Engineer: The target is UPF0301 protein CMQ55_02735, from a Gammaproteobacteria bacterium.

Target sequence: MKSFKNKFLYFIEKVPGDFFSNTLIYLCEHDGNGAFGFIVNQPTDFTVSKFLSSIGSKSNNHITSFERLMRGGPVDLDKVFMLHNDRSISNANTSPLTDRLFLTSAPDVINSVNTNAGPNKFKLFLGYCGWSANQLESEIKNNSWHVIDANTDLIFDEPPHNLISAVSEDLGYDLSNISGESKKVH

Starting nanobody, numbered sequentially along the chain: QVQLVESGGGSVQAGGSLRLSCAASGNISSIKLFGWFRQGPGKEREGVASIITALGITYYTDSVKGRFTISQDNAKNTIYLQMNSLKPEDTAMYFCAGARSNKASASWQALFDYWGRGTQVTVSS

Analyst: Every structure and binding outcome here is computed rather than measured.

Engineer: What does p.Ile52Val/p.Ser105Lys/p.Leu111Val do to the binder?

Analyst: It ranks worse than the start, which remains the working design. Binder Ile52 in CDR2 originally rests on target Leu77, while in CDR3 Leu111 meets target Pro74 and Ser105 grazes target Phe20. The variant has no reliable pose. Shortening two hydrophobic side chains may loosen the fit, but the new lysine could also be responsible.

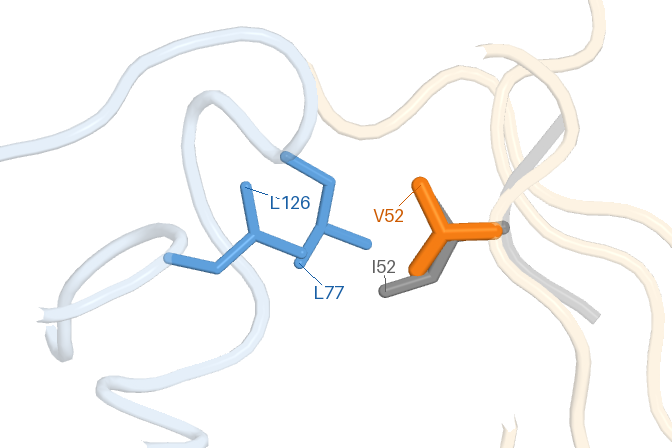
The p.Ile52Val substitution, with the old side chain gray, the new one orange, and target Leu77 and Leu126 blue. Only one of the repeated predictions is pictured each time, with dashes for its possible hydrogen bonds; the text follows the consensus of the predictions, so the two can differ.

Engineer: How about p.Ala104Val/p.Ser105Thr/p.Ser107Glu, all in CDR3?

Analyst: It ranks about the same and is not kept. Binder Val104 retains alanine's contact with target Gly130 and adds Trp131. Binder positions 105 and 107 only skim the target before and after, which may explain why their substitutions are tolerated.

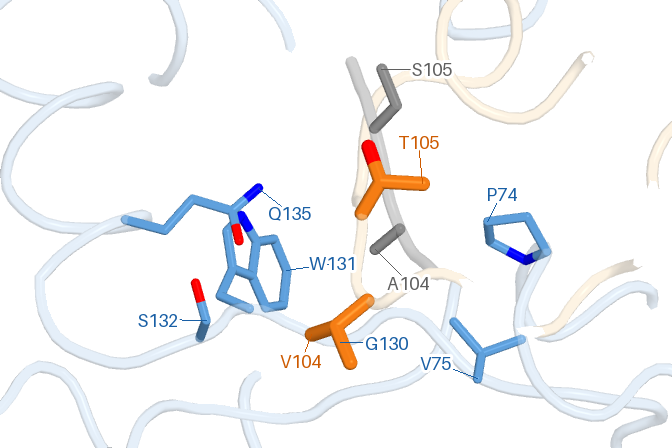
The p.Ala104Val/p.Ser105Thr substitutions beside target Pro74, Gly130, Trp131 and Gln135.

Engineer: And p.Leu33Phe/p.Ile57Leu?

Analyst: That design underperforms badly in silico. In the working design, Leu33 in CDR1 lies against target Leu77, and Ile57 in CDR2 against target Thr44 and Phe46. Both replacements are hydrophobic, so shape may be the problem, but without a dependable pose neither can be singled out.

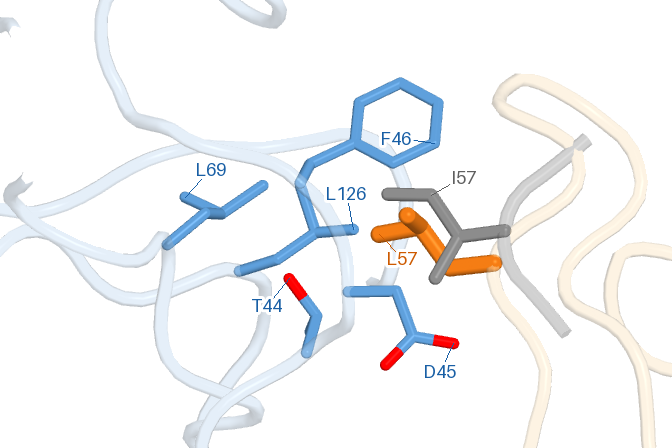
The p.Ile57Leu substitution near target Thr44, Phe46, Leu69 and Leu126.

Engineer: What happens with p.Trp108Tyr alone?

Analyst: The ranking is essentially unchanged, so the start stays in place. Either ring at this CDR3 position lies on target Gly17, Asp18 and Phe19, suggesting that the smaller aromatic is enough to cover this loop.

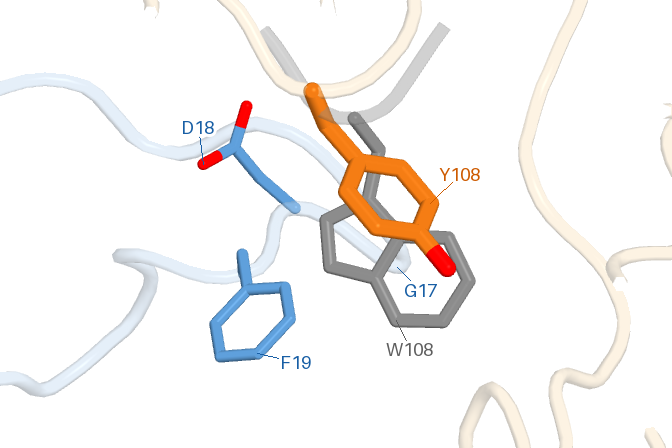
The p.Trp108Tyr substitution beside target Gly17, Asp18 and Phe19.

Engineer: What about p.Lys32Gln/p.Ser101Gly/p.Trp108Tyr?

Analyst: It ranks better and becomes the working design. In CDR1, binder Lys32 gives up a salt bridge with target Asp78, but Gln32 hydrogen-bonds to that residue and to the backbone of target Leu77, against which it also rests. A neutral amide can both donate and accept hydrogen bonds, which may suit this loop. In CDR3, Gly101 loses serine's side-chain hydrogen bonds to the same loop yet keeps the backbone-to-backbone bond with target Asp76. Binder Tyr108 stays on target Asp18 and Phe19. Since tyrosine alone changes little, the gain probably involves position 32, position 101 or both.

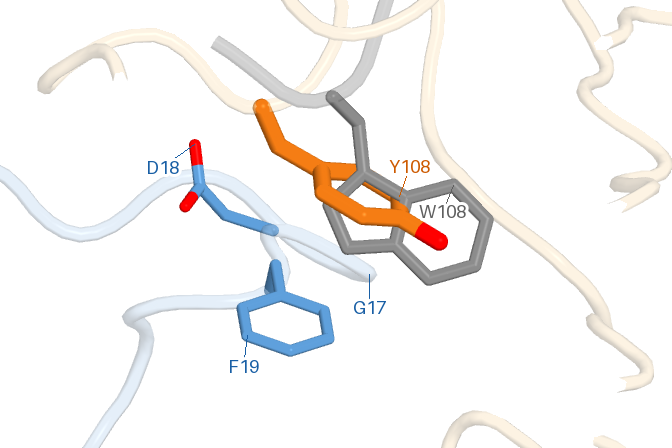
The p.Trp108Tyr substitution in this combination, with target Gly17, Asp18 and Phe19.

Engineer: From there, how does p.Tyr59Gly/p.Ala106Ser fare?

Analyst: It outperforms the working design in silico, and both substitutions carry forward. Removing the CDR2 tyrosine reduces its packing against target Arg71 to a light touch. In CDR3, Ser106 keeps alanine's packing and backbone hydrogen bond with target Glu139 and also reaches target Trp145. Elsewhere, binder Gly47 gains a backbone hydrogen bond with target Gly17, while binder Ser50 and Leu111 settle against target Phe19 and Phe20, respectively. Losing the bulky ring may let the binder sit closer to that loop, though the two substitutions are not separated.

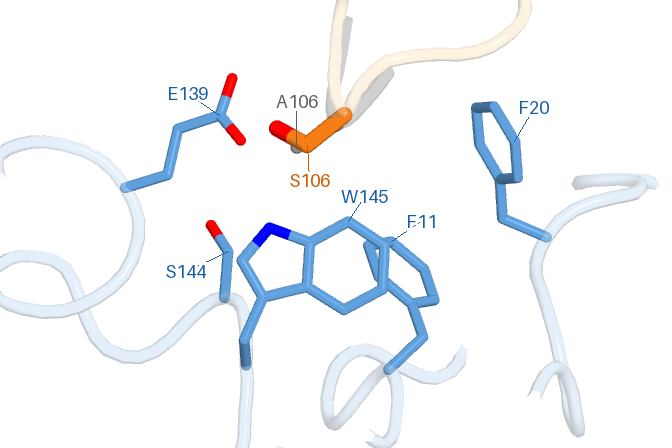
The p.Ala106Ser substitution with target Phe20, Glu139, Ser144 and Trp145.

Engineer: What does p.Ile57Tyr give?

Analyst: A far worse ranking, and no trustworthy placement of the binder. Its Ile57 fits against target Thr44 and Phe46, where a long, rigid ring with a polar tip may not fit. The earlier design containing leucine here is also consistent with a shape-sensitive site.

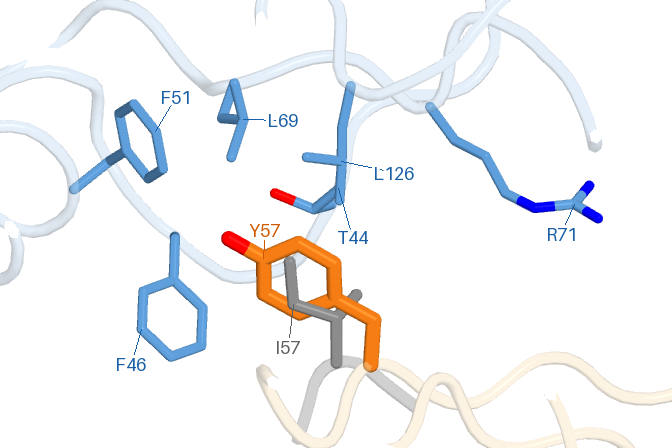
The p.Ile57Tyr substitution among target Thr44, Phe46, Phe51 and Arg71.

Engineer: And p.Ser50Met/p.Ala104Leu?

Analyst: It comes out roughly level and is not adopted. Met50 in CDR2 keeps the contact with target Phe19 and adds Arg71. Binder Leu104 touches target Trp131 as well as Gly130, but loses alanine's backbone hydrogen bond to target Gln135. The gains and the loss may offset each other.

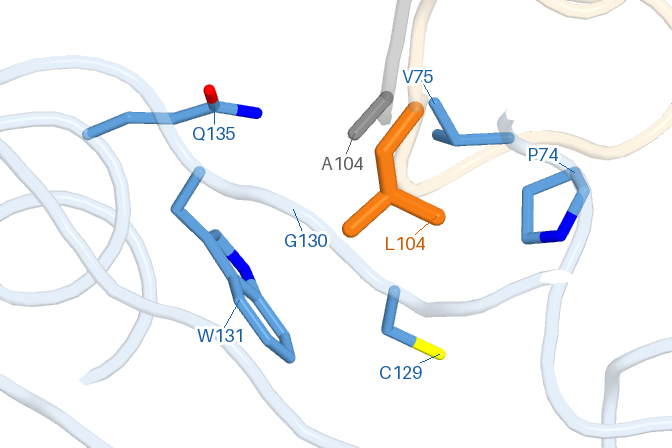
The p.Ala104Leu substitution near target Cys129, Gly130, Trp131 and Gln135.

Engineer: How does p.Leu33Asn/p.Lys103Glu/p.Tyr108Gln compare?

Analyst: It underperforms by a wide margin in silico. Beforehand, binder Leu33 contacts target Leu77, binder Tyr108 covers target Asp18, Phe19 and Phe20, and Lys103 in CDR3 brushes target Pro74 and Val75. Polar amides plausibly serve those hydrophobic contacts poorly. However, the charge reversal comes with them, and no credible pose emerges to show the cause.

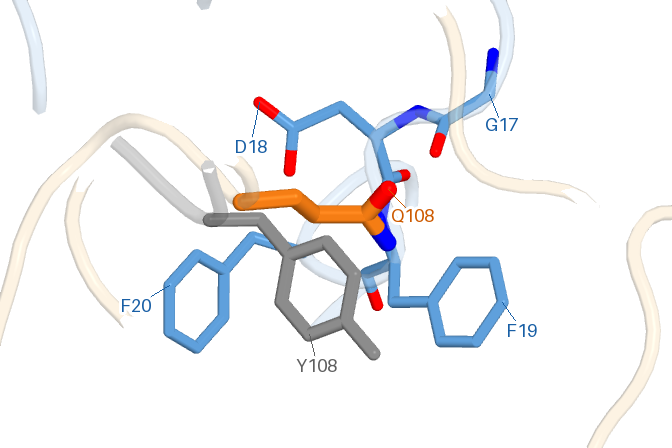
The p.Tyr108Gln substitution, laid onto the earlier design's pose, with target Gly17, Asp18, Phe19 and Phe20.

Engineer: What about p.Gln32Ile/p.Ile52Gln/p.Ser105Glu?

Analyst: That ranks far worse, with an uncertain pose. Isoleucine cannot make the side-chain hydrogen bonds of binder Gln32 to target Leu77 and Asp78. Glutamine puts a polar group where binder Ile52 meets target Leu77 and Leu126, and binder Glu105 could bring negative charge near target Glu139. Any of these might contribute.

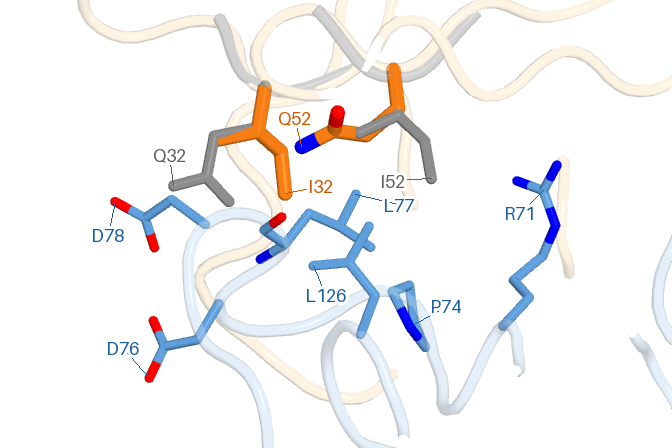
The p.Gln32Ile/p.Ile52Gln substitutions, laid onto the earlier design's pose, with target Asp76, Leu77, Asp78 and Leu126.

Engineer: What follows from p.Leu55Ile in CDR2?

Analyst: The design ranks worse. Binder Ile55 keeps leucine's contact with target Phe51 and adds Leu126, so local contacts do not explain the drop. Farther away, binder Gly47 loses its bond to target Gly17, and binder Ser50 leaves target Phe19. Branching closer to the backbone may shift how the whole binder sits.

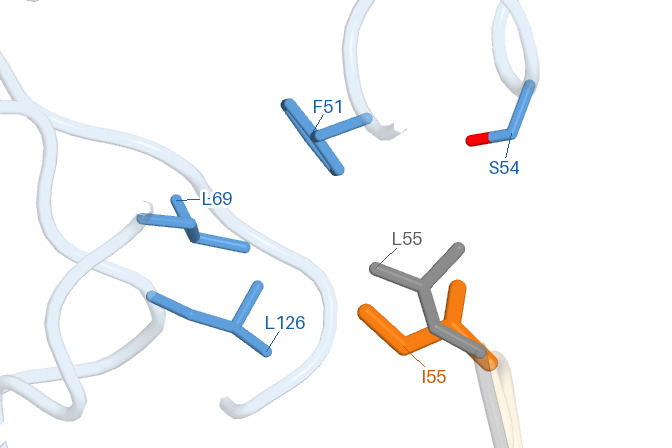
The p.Leu55Ile substitution beside target Phe51, Ser54, Leu69 and Leu126.

Engineer: And p.Gln32Lys, restoring the starting residue?

Analyst: It underperforms in silico, so glutamine stays. The hydrogen bonds to target Leu77 and Asp78 give way to glancing contacts, and the original salt bridge does not return. Binder Gly47 also loses its bond to target Gly17. This isolates position 32: in the present background, well-placed hydrogen bonds appear to matter more than complementary charge.

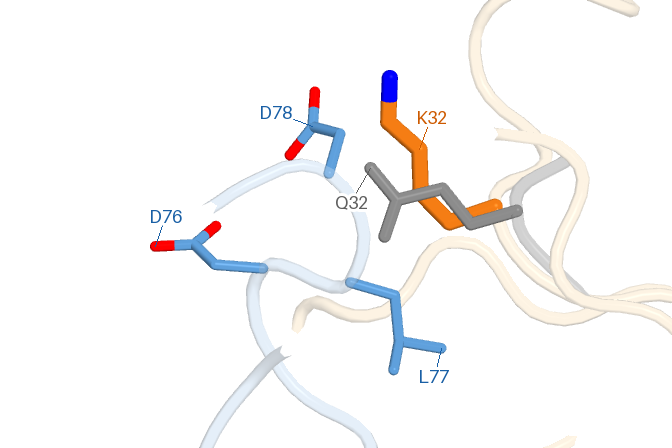
The p.Gln32Lys substitution with target Asp76, Leu77 and Asp78.

Engineer: How does p.Ala104Thr do?

Analyst: It ranks far better and is the new working design. Binder Thr104 preserves alanine's contact with target Gly130 and its backbone hydrogen bond to target Gln135. It adds packing against target Pro74, Cys129 and Trp131, plus a hydrogen bond to the Gly130 backbone. Valine and leucine also reach Trp131, in combined designs that show no gain. Because valine is nearly threonine's shape, the hydroxyl bonding to the target strand is the likely difference.

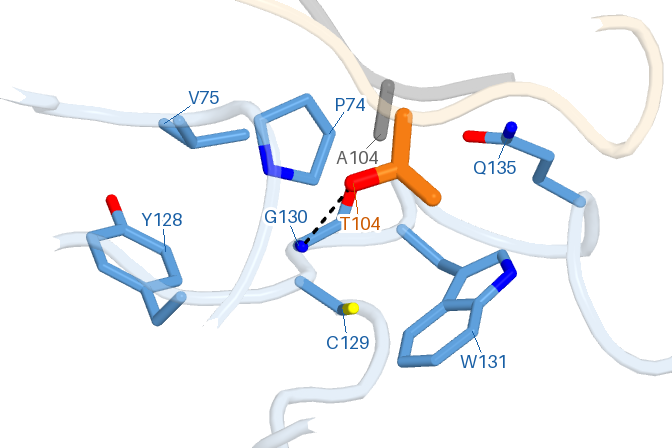
The p.Ala104Thr substitution among target Pro74, Cys129, Gly130, Trp131 and Gln135.

Engineer: What is the result of p.Gly101Glu?

Analyst: It heavily underperforms the working design in silico. Binder Gly101 pairs its backbone with that of target Asp76, whereas Glu101 loses the bond and puts a negative charge near that aspartate. Binder Gln32 also loses its contact with target Asp76 and its hydrogen bond to Asp78, and binder Thr104 leaves target Pro74. Repulsion and bulk probably disturb the fit along this loop.

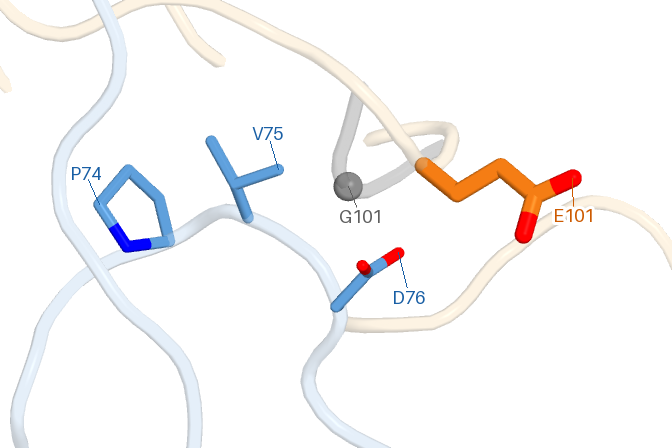
The p.Gly101Glu substitution beside target Pro74, Val75 and Asp76.

Engineer: And p.Thr58Asp/p.Gly101Ala/p.Ser105Thr?

Analyst: This design ranks far worse and is set aside. In CDR2, Thr58 only grazes target Arg71; Asp58 gains a backbone hydrogen bond to it but sits near the like-charged target Asp45. Binder Ala101 keeps the bond to target Asp76 and contacts Val75 and Leu77, while binder Gln32 loses its packing against Leu77. Binder Thr105 remains peripheral. Repulsion at 58 or crowding at 101 could explain the result, but neither is isolated.

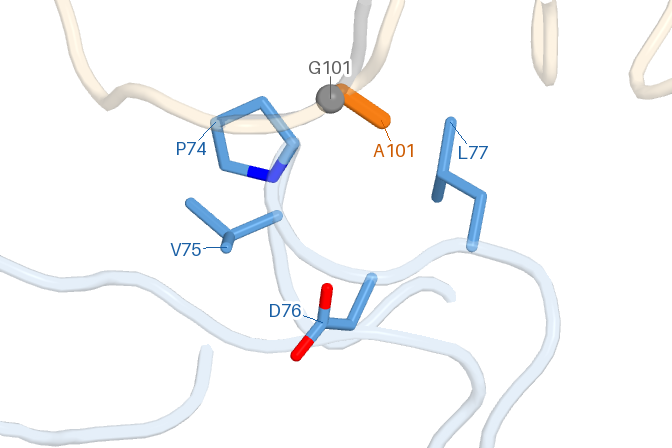
The p.Gly101Ala substitution with target Pro74, Val75, Asp76 and Leu77.

Engineer: Which design is best overall?

Analyst: The one carrying p.Lys32Gln/p.Tyr59Gly/p.Ser101Gly/p.Ala104Thr/p.Ala106Ser/p.Trp108Tyr. It ranks far better than the start, and its interface is predicted with confidence.

Its sequence: QVQLVESGGGSVQAGGSLRLSCAASGNISSIQLFGWFRQGPGKEREGVASIITALGITGYTDSVKGRFTISQDNAKNTIYLQMNSLKPEDTAMYFCAGARGNKTSSSYQALFDYWGRGTQVTVSS

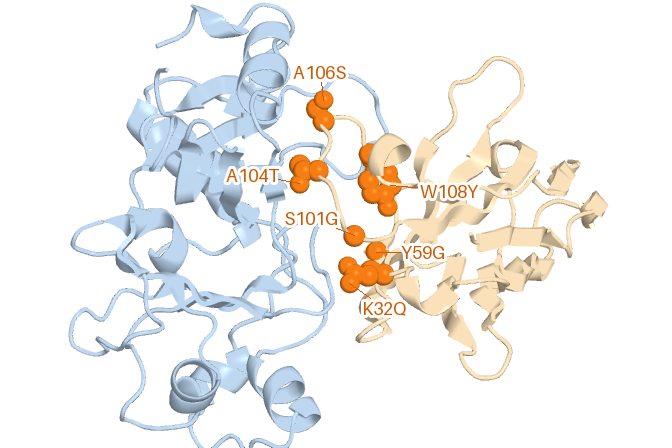
The whole final complex, with the target pale blue, the binder pale orange and side chains that differ from the start as orange spheres.

Engineer: So what does this target want from a binder?

Analyst: The predictions favor compact residues that hydrogen-bond to its backbone. The best-supported are binder Thr104, against target Gly130, and binder Gln32, bridging target Leu77 and Asp78. Binder Gly101 pairs with target Asp76, and binder Ser106 meets target Glu139 and bonds to Ser144, although these two and Gly59 are supported only in combinations.

Around those bonds, the predictions favor closely fitted hydrophobic side chains: binder Ile52 on target Leu77 and Leu126, binder Leu55 on target Phe51 and Leu126, and binder Ile57 on target Thr44 and Phe46. An aromatic at binder position 108 covers target Phe19 and Phe20, with binder Leu111 against target Phe20 and Pro74.

They disfavor glutamate at binder position 101, tyrosine at 57, isoleucine at 55 and a return to lysine at 32. Less directly, they argue against replacing binder Leu33, putting polar amides at 52 or 108, or placing an acid near target Asp45. Extra contact alone does not reliably improve predicted binding.